# Side-chain substitutions in a nanobody against a Thorarchaeota HTH domain protein

How can a binder cover exposed hydrophobic side chains while accommodating the charged ones around them? That was the problem posed by an HTH domain-containing protein from Candidatus Thorarchaeota, where proline, isoleucine and aromatic residues lay among glutamates and lysines. The structures here were modelled, and every effect on binding was a computational judgment of the interface, not a measurement.

Target: MELDEIKTKTERELRYRRGRSRNYPRFKKLLAKYKEVGEPMSLEDVEKYMGVTHHTLRGYAKDLNMKMIIFTDEEGNRWLAFKEYPK

Starting nanobody: QVQLQESGGGLVQPGGSLRLSCAASGLSIRGAIMSWYRQAPGKERELVATTYPFPGSTQYADSVKGRFTISRDNAKNTVSLQMNSLKPEDTAVYYCNLFKYVRGVQGDYWGQGTQVTVSS

The predicted pose of the binder on its target:
């Protein structure tokens, strides 16, 4: 493996870790707010706020033993709800 | 105290129809995810239909699609399940479920169930 390839992989790994390090705590706060309010959140708004797609958000939820539920209203808007997995 | 009361179960012939109702008290269904589950003897409880807290936002098990319709009435605090073209395989106890977070605490409430029997 060439030196440049090693540097490139390391930079990708660091960027990934920095992203999670920033966003995972923000997601935990968002989830706490969701639980306090008890209302579904706009998927579009959450993706804008978090700067990540719902695929990443689902990963964060899974790490917290939460099921992320996406549903669509009659107007085509997508919404998020979360449910704890059974213990 | 939160209570869910199902009604509308009974004995019906194949091809017939029934309408189940679930009345909630002690907590508003507004903002809640409401579902119907069923459990046949010797089988695990299975999801039948879900209505999310927005108009037209529903999901159905493949086995009931096109035959069952879930609806909610937030003003009456009720959810209903219209069951058409019933088959013997639909025989089960049907349970209403209310899922809602209230001030940070997960609320997950169940009714006692109503029996549906589809038989000649």
């Amino acid at each position: 493996m060439e030196l440049d390839e090693i540097k490139t992989k390391t930079e990708r790994e660091l960027r990934y870790r920095r992203g999670r390090s920033r966003n995972y705590p923000r997601f935990k706060k968002l989830l706490a707010k969701y639980k306090e309010v008890g209302e579904p959140m706009s998927l579009e708004d959450v993706e804008k706020y978090m700067g990540v797609t719902h695929h990443t958000l689902r990963g964060y939820a899974k790490d917290l033993n939460m099921k992320m539920i996406i549903f669509t209203d009659e107007e085509g808007n997508r919404w998020l709800a979360f449910k704890e997995y059974p213990k | 105290q939160v209570q869910l009361q199902e009604s509308g179960g009974g004995l019906v012939q194949p091809g017939g129809s029934l309408r189940l109702s679930c009345a909630a008290s002690g907590l508003s269904i507004r903002g809640a995810i409401m579902s119907w589950y069923r459990q046949a003897p010797g089988k695990e409880r299975e999801l039948v239909a879900t209505t999310y807290p927005f108009p037209g936002s529903t999901q159905y098990a493949d086995s009931v699609k096109g035959r069952f319709t879930i609806s909610r009435d937030n003003a009456k605090n009720t959810v209903s399940l219209q069951m058409n073209s019933l088959k013997p395989e639909d025989t089960a106890v049907y349970y209403c479920n209310l899922f809602k977070y209230v001030r940070g605490v997960q609320g997950d409430y169940w009714g006692q169930g109503t029996q549906v029997t589809v038989s000649s």

Residues are numbered sequentially along each chain, without an antibody numbering scheme. Each variant was made from the working design, the best so far, and compared with it. Only a predicted gain was carried forward.

## Isoleucine in place of Phe99

Phe99, in the binder's CDR3, packed on the target's Phe82 and Lys83. With isoleucine there, predicted affinity was essentially unchanged, and phenylalanine stayed. Ile99 kept only the Lys83 contact, but new packing elsewhere, on the target's Phe71 and Met66, may have compensated.

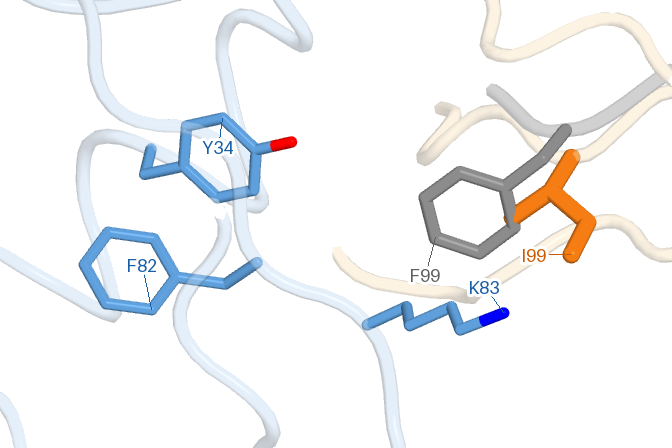
Isoleucine (orange) replaces Phe99 (gray) beside the target's Tyr34, Phe82 and Lys83 (blue). Here and below, any dashes link polar atoms that lie close in one sampled model; a bond that most other predictions lack is treated as absent in the text.

## Histidine in place of Tyr101, glutamine in place of Gly104

In CDR3, Tyr101 lay against the target's Tyr34 and Lys35, while Gly104 hydrogen-bonded to Lys35, backbone to backbone. The paired substitution gave a large predicted loss. The variant could not be placed reliably on the target, and neither change could be singled out.

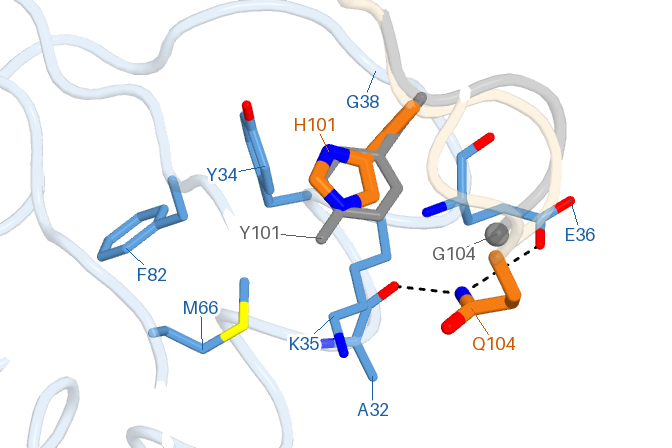
His101 and Gln104 are shown with target residues including Tyr34, Lys35 and Met66.

## Asparagine in place of Ser57, glutamate in place of Arg103

Ser57, in CDR2, hydrogen-bonded to the backbone of the target's Thr72, and Arg103, in CDR3, grazed its Lys35 and Glu36. Together, the substitutions were computed to be unfavorable. The binding geometry was uncertain, leaving no contacts to explain the result.

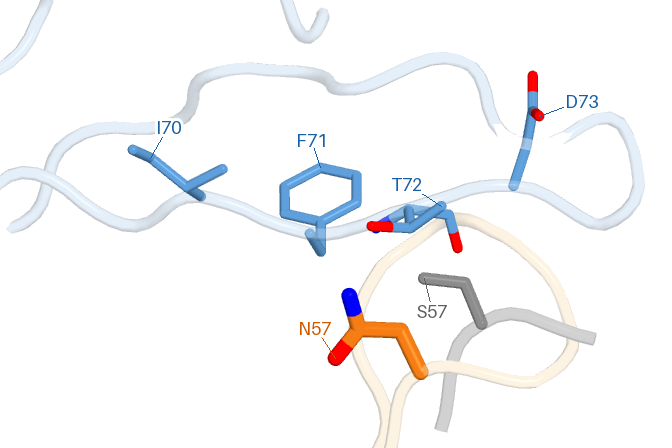
Asn57 is shown with the target's Phe71, Thr72 and Asp73.

## Tyrosine in place of Pro55

Pro55, in CDR2, packed on the target's Glu74 and shared a backbone hydrogen bond with it. Predicted affinity rose with tyrosine, and this variant became the working design. Tyr55 retained only the packing, but the binder's Ser57 gained contact with Phe71 and further hydrogen bonding to Thr72 on the target. The benefit may therefore have come from resettling the loop.

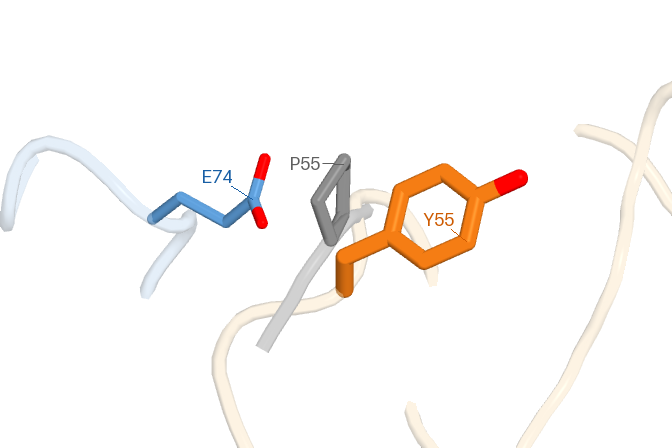
Tyrosine replaces Pro55 next to the target's Glu74.

## Tyrosine in place of Arg103

The binder's Arg103 only brushed the target's Lys35 and Glu36. Substituting tyrosine brought a predicted loss. The ring made no closer contact, and the binder's Phe99 left the target's Phe82. Removing a positive charge near Glu36 may also have mattered.

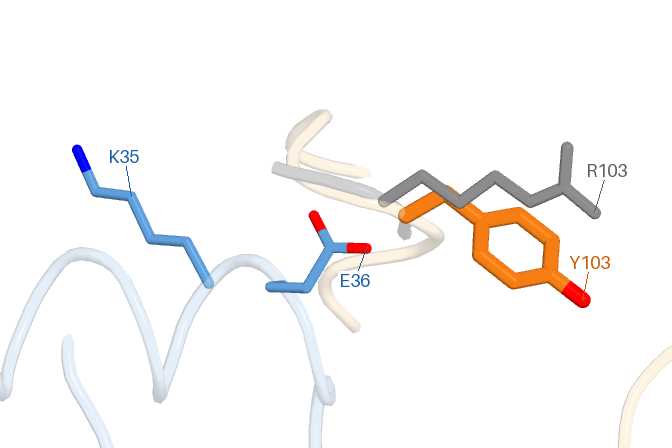
Tyrosine replaces Arg103 near the target's Lys35 and Glu36.

## Tyrosine in place of Phe99

Phe99 rested against the target's Phe82 and Lys83. Adding a hydroxyl to its ring was computed to be favorable, and the working design took on Tyr99. It packed on Lys83 and hydrogen-bonded to the backbone of the target's Glu84. That bond plausibly outweighed the lost Phe82 contact and the bonds that the binder's Ser57 and Gln106 gave up to the target's backbone.

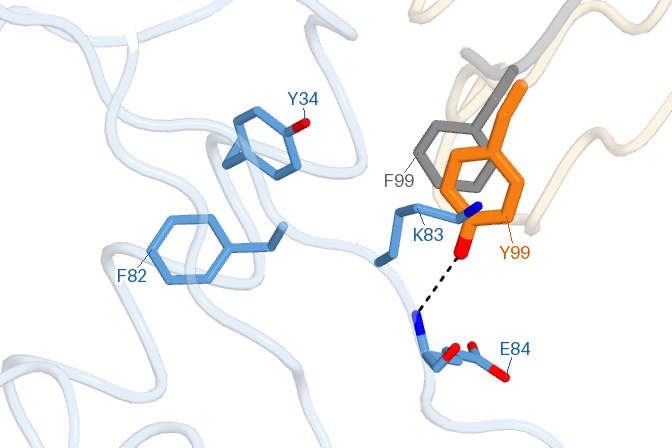
Tyrosine replaces Phe99 beside the target's Phe82, Lys83 and Glu84.

## Threonine in place of Gly104

Gly104 met the target's Lys35 through a backbone hydrogen bond. With threonine, predicted affinity fell. Thr104 kept the bond and added packing on the target's Lys35 and Glu36, so the contacts did not explain the loss. Perhaps the loop needed glycine's conformational freedom.

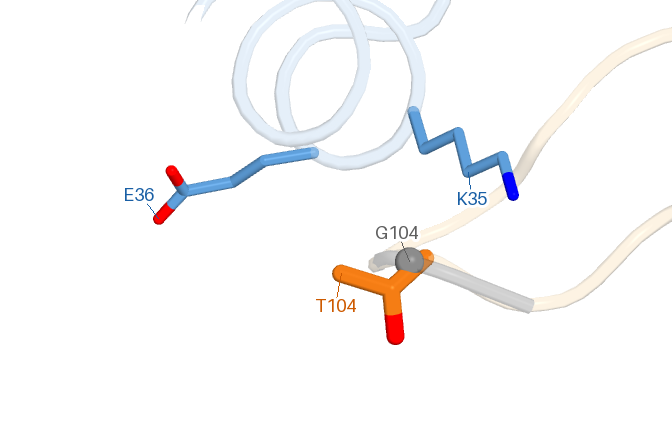
Threonine replaces Gly104 beside the target's Lys35 and Glu36.

## Threonine in place of Tyr101

By now Tyr101 touched the target's Tyr34, Lys35, Met66 and Glu84, also hydrogen-bonding to the last. Threonine caused a large predicted loss, and no dependable binding geometry emerged. Although it also has a hydroxyl, threonine was probably too short to span these residues.

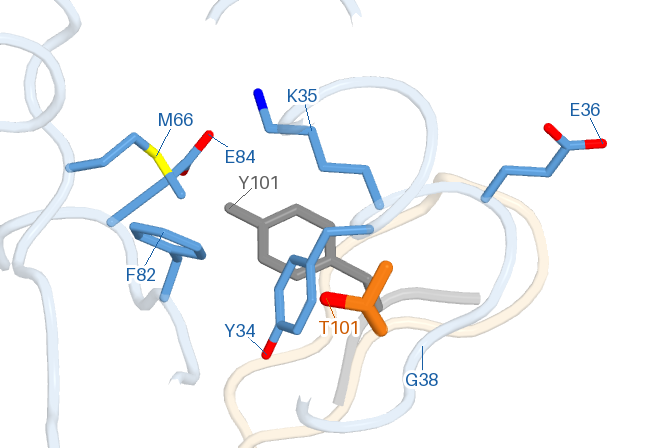
Threonine replaces Tyr101 among target residues including Tyr34, Lys35, Met66 and Glu84.

## Histidine in place of Gly56

Gly56, in CDR2, skimmed the target's Thr72, Asp73 and Glu74. Histidine was computed to be strongly unfavorable. It made only marginal contact with Glu74, and the binder's Ser57 lost a hydrogen bond to Thr72, suggesting that a side chain here disturbed the turn.

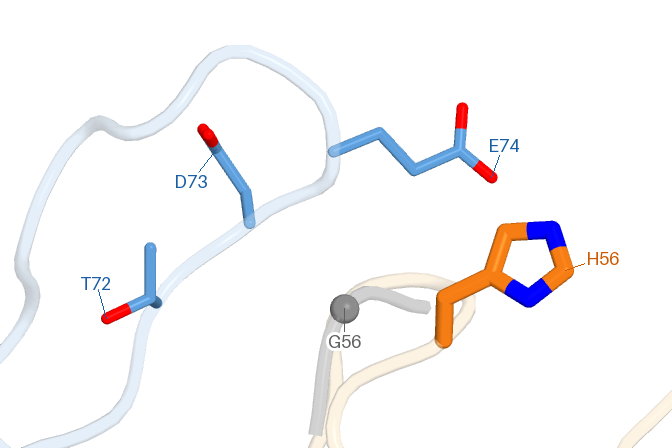
Histidine replaces Gly56 near the target's Thr72, Asp73 and Glu74.

## Phenylalanine in place of Gly31, lysine in place of Phe54

Gly31, in CDR1, hardly reached the target's Gly38, Glu39 and Pro40. Phe54, in CDR2, packed on its Pro40, Phe71, Asp73 and Trp79. The pair produced a predicted gain, and both entered the working design.

Phe31 packed on Glu39 and Pro40, while Lys54 kept the old ring's partners except Asp73, presumably using its hydrocarbon stem. The gain came despite a lost salt bridge from the binder's Arg30 to Glu39 and a lost hydrogen bond from its Ser57. Neither substitution was tested alone, so the credit could not be divided.

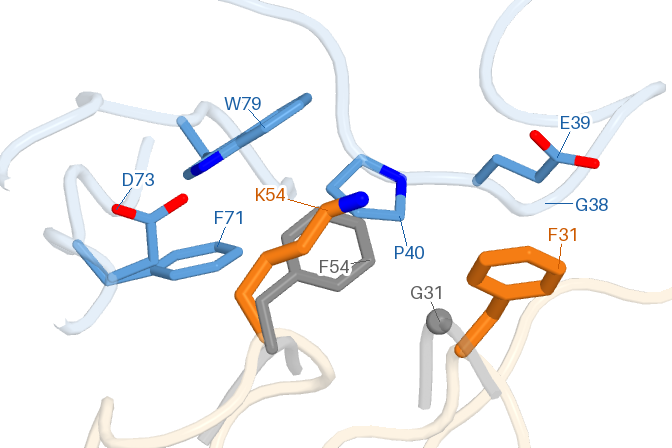
Phe31 and Lys54 are shown with target residues including Glu39, Pro40, Phe71 and Trp79.

## Arginine in place of Tyr52

Tyr52, in CDR2, covered the target's Ile69 and Phe71. Predicted affinity dropped with arginine. Arg52 reached the same residues, but the binder's Lys54 came away from the target's Phe71 and Trp79. A flexible, charged side chain probably suited this nonpolar patch less well than a ring.

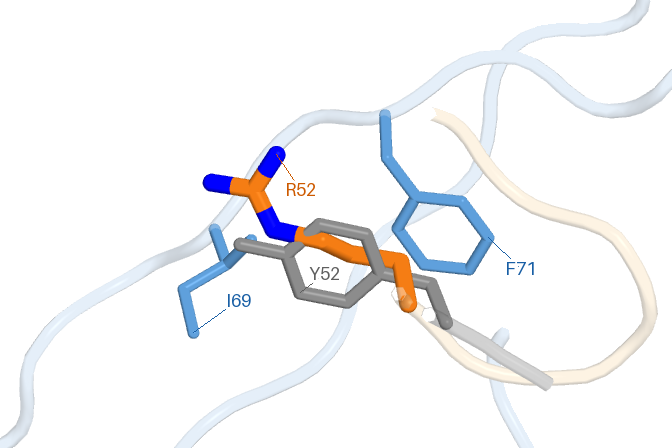
Arginine replaces Tyr52 against the target's Ile69 and Phe71.

## Phenylalanine in place of Pro53

Pro53, in CDR2, sat against the target's Pro40 and Phe71. Phenylalanine led to a large predicted loss. It kept those contacts and reached the target's Ala81, but the binder's Lys54 lost Phe71 and Trp79, and its Tyr101 stopped packing on Glu84. The bulkier residue seemed to displace other parts of the interface.

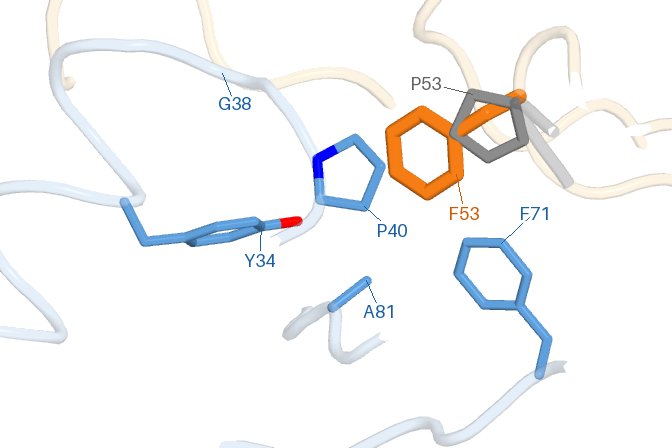
Phenylalanine replaces Pro53 near the target's Pro40, Phe71 and Ala81.

## Tryptophan in place of Tyr99

Tyr99 packed on the target's Lys83 and bonded to its Glu84 backbone. Tryptophan was computed to be unfavorable. It recovered the target's Phe82, and contacts formed elsewhere, but the Glu84 bond disappeared. As with phenylalanine and isoleucine, nonpolar packing apparently could not match a well-placed hydroxyl.

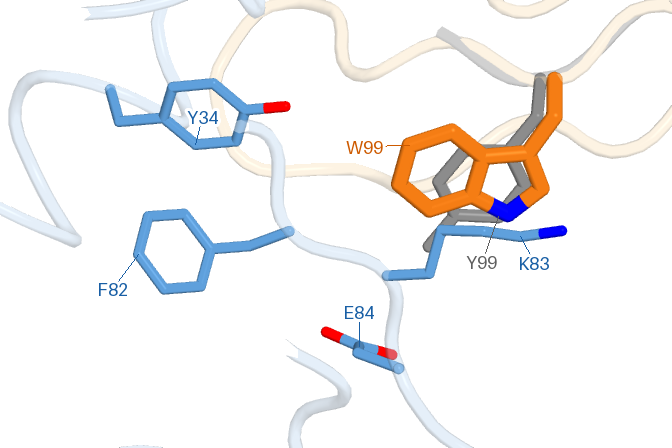
Tryptophan replaces Tyr99 beside the target's Phe82, Lys83 and Glu84.

## Arginine in place of Tyr101

Tyr101 still bridged the target's Tyr34, Lys35, Met66 and Glu84. With arginine, predicted affinity fell steeply and the complex could not be modelled with confidence. Length and hydrogen-bonding capacity were apparently no substitute for the phenol ring.

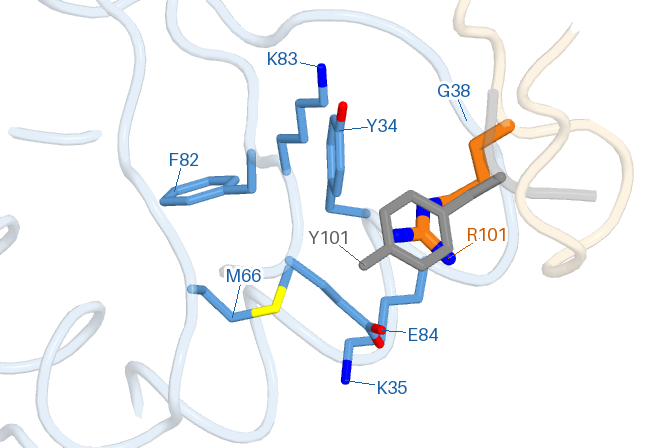
Arginine replaces Tyr101 among target residues including Tyr34, Lys35, Met66 and Glu84.

## Asparagine in place of Ser57

Ser57 touched the target's Phe71 and hydrogen-bonded to its Thr72 backbone. Asparagine, this time alone, gave a large predicted loss. Both interactions survived, but the binder's Ile33 and Tyr101 lost packing on the target's Lys83 and Glu84, respectively. The larger side chain may have shifted the whole nanobody.

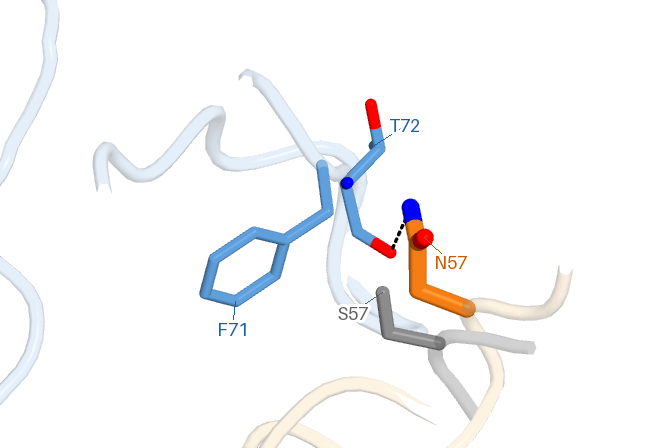
Asparagine replaces Ser57 beside the target's Phe71 and Thr72.

## Leucine in place of Lys54, tryptophan in place of Gly104

Lys54 lay on the target's Pro40, Phe71 and Trp79, and Gly104 bonded to its Lys35 backbone. The combination was computed to be strongly unfavorable. Leu54 traded Pro40 for the target's Asp73. Trp104 kept the backbone bond, packed on Lys35 and Glu36, and hydrogen-bonded to the target's Ala32 backbone. Added contacts again accompanied a loss, as with Thr104, though either substitution could have been responsible.

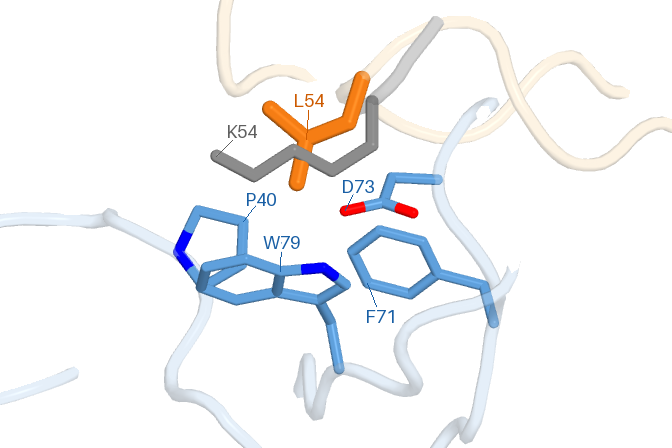
Leucine replaces Lys54 among the target's Pro40, Phe71, Asp73 and Trp79.

## Proline in place of Tyr55

At this stage Tyr55 both packed on the target's Glu74 and shared a backbone hydrogen bond with it. Restoring proline raised predicted affinity, and this variant became the working design.

Pro55 preserved both interactions. The binder's Phe31 spread onto the target's Val37 and Gly38, and its Arg103 formed a backbone bond with Glu36, although Pro53 left the target's Phe71. Since tyrosine had been favored earlier, the preference here seemed to depend on the intervening substitutions, perhaps the neighboring Lys54.

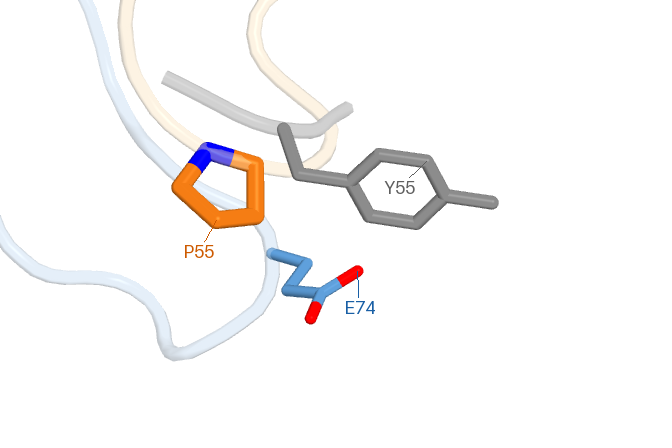
Proline replaces Tyr55 next to the target's Glu74.

## Proline in place of Gly56

Gly56 lightly touched the target's Thr72 and Glu74. Proline resulted in a predicted loss. It packed on the target's Asp73 and Glu74, but the binder's Pro55 lost its Glu74 packing and Phe31 withdrew from Val37 and Gly38. Together with the histidine result, this suggested that the turn favored glycine.

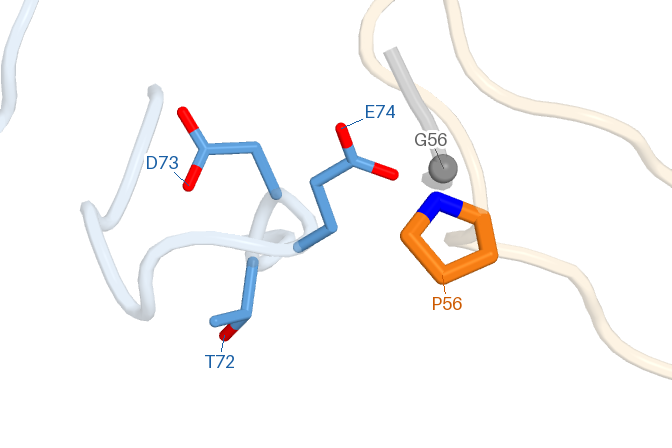
Proline replaces Gly56 near the target's Thr72, Asp73 and Glu74.

## The resulting design

The best design carried phenylalanine in place of Gly31, lysine in place of Phe54 and tyrosine in place of Phe99, with proline back at position 55. It showed a large predicted gain over the starting nanobody and a confidently modelled interface.

Final nanobody: QVQLQESGGGLVQPGGSLRLSCAASGLSIRFAIMSWYRQAPGKERELVATTYPKPGSTQYADSVKGRFTISRDNAKNTVSLQMNSLKPEDTAVYYCNLYKYVRGVQGDYWGQGTQVTVSS

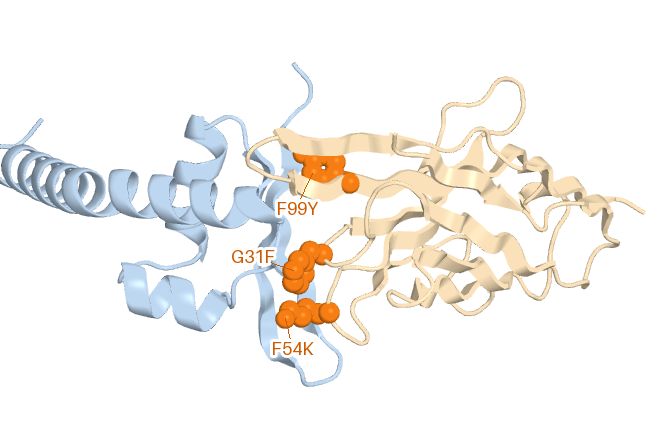
The final complex is shown with the target pale blue, the binder pale orange and side chains differing from the start as orange spheres.

## What this target wants from a binder

The predictions favored two tyrosines in CDR3: Tyr101 spanning the target's Tyr34, Lys35, Met66 and Glu84, and Tyr99 packing on its Lys83 while bonding to the Glu84 backbone. Across the target's Pro40, Ile69, Phe71 and Trp79, they favored the binder's aromatic Tyr52, compact Pro53 and, as a pair, Phe31 and Lys54.

Near the target's backbone, small residues fared best in the models: Gly56 and Ser57 by Thr72, and Gly104 by Lys35. The binder's Arg103 was preferred to tyrosine beside the target's Glu36, while the choice at position 55 depended on context. The predictions argued against replacing Tyr101, putting a charge at 52, or adding bulk at 53, 56, 57 or 104, even where a larger side chain made extra contacts.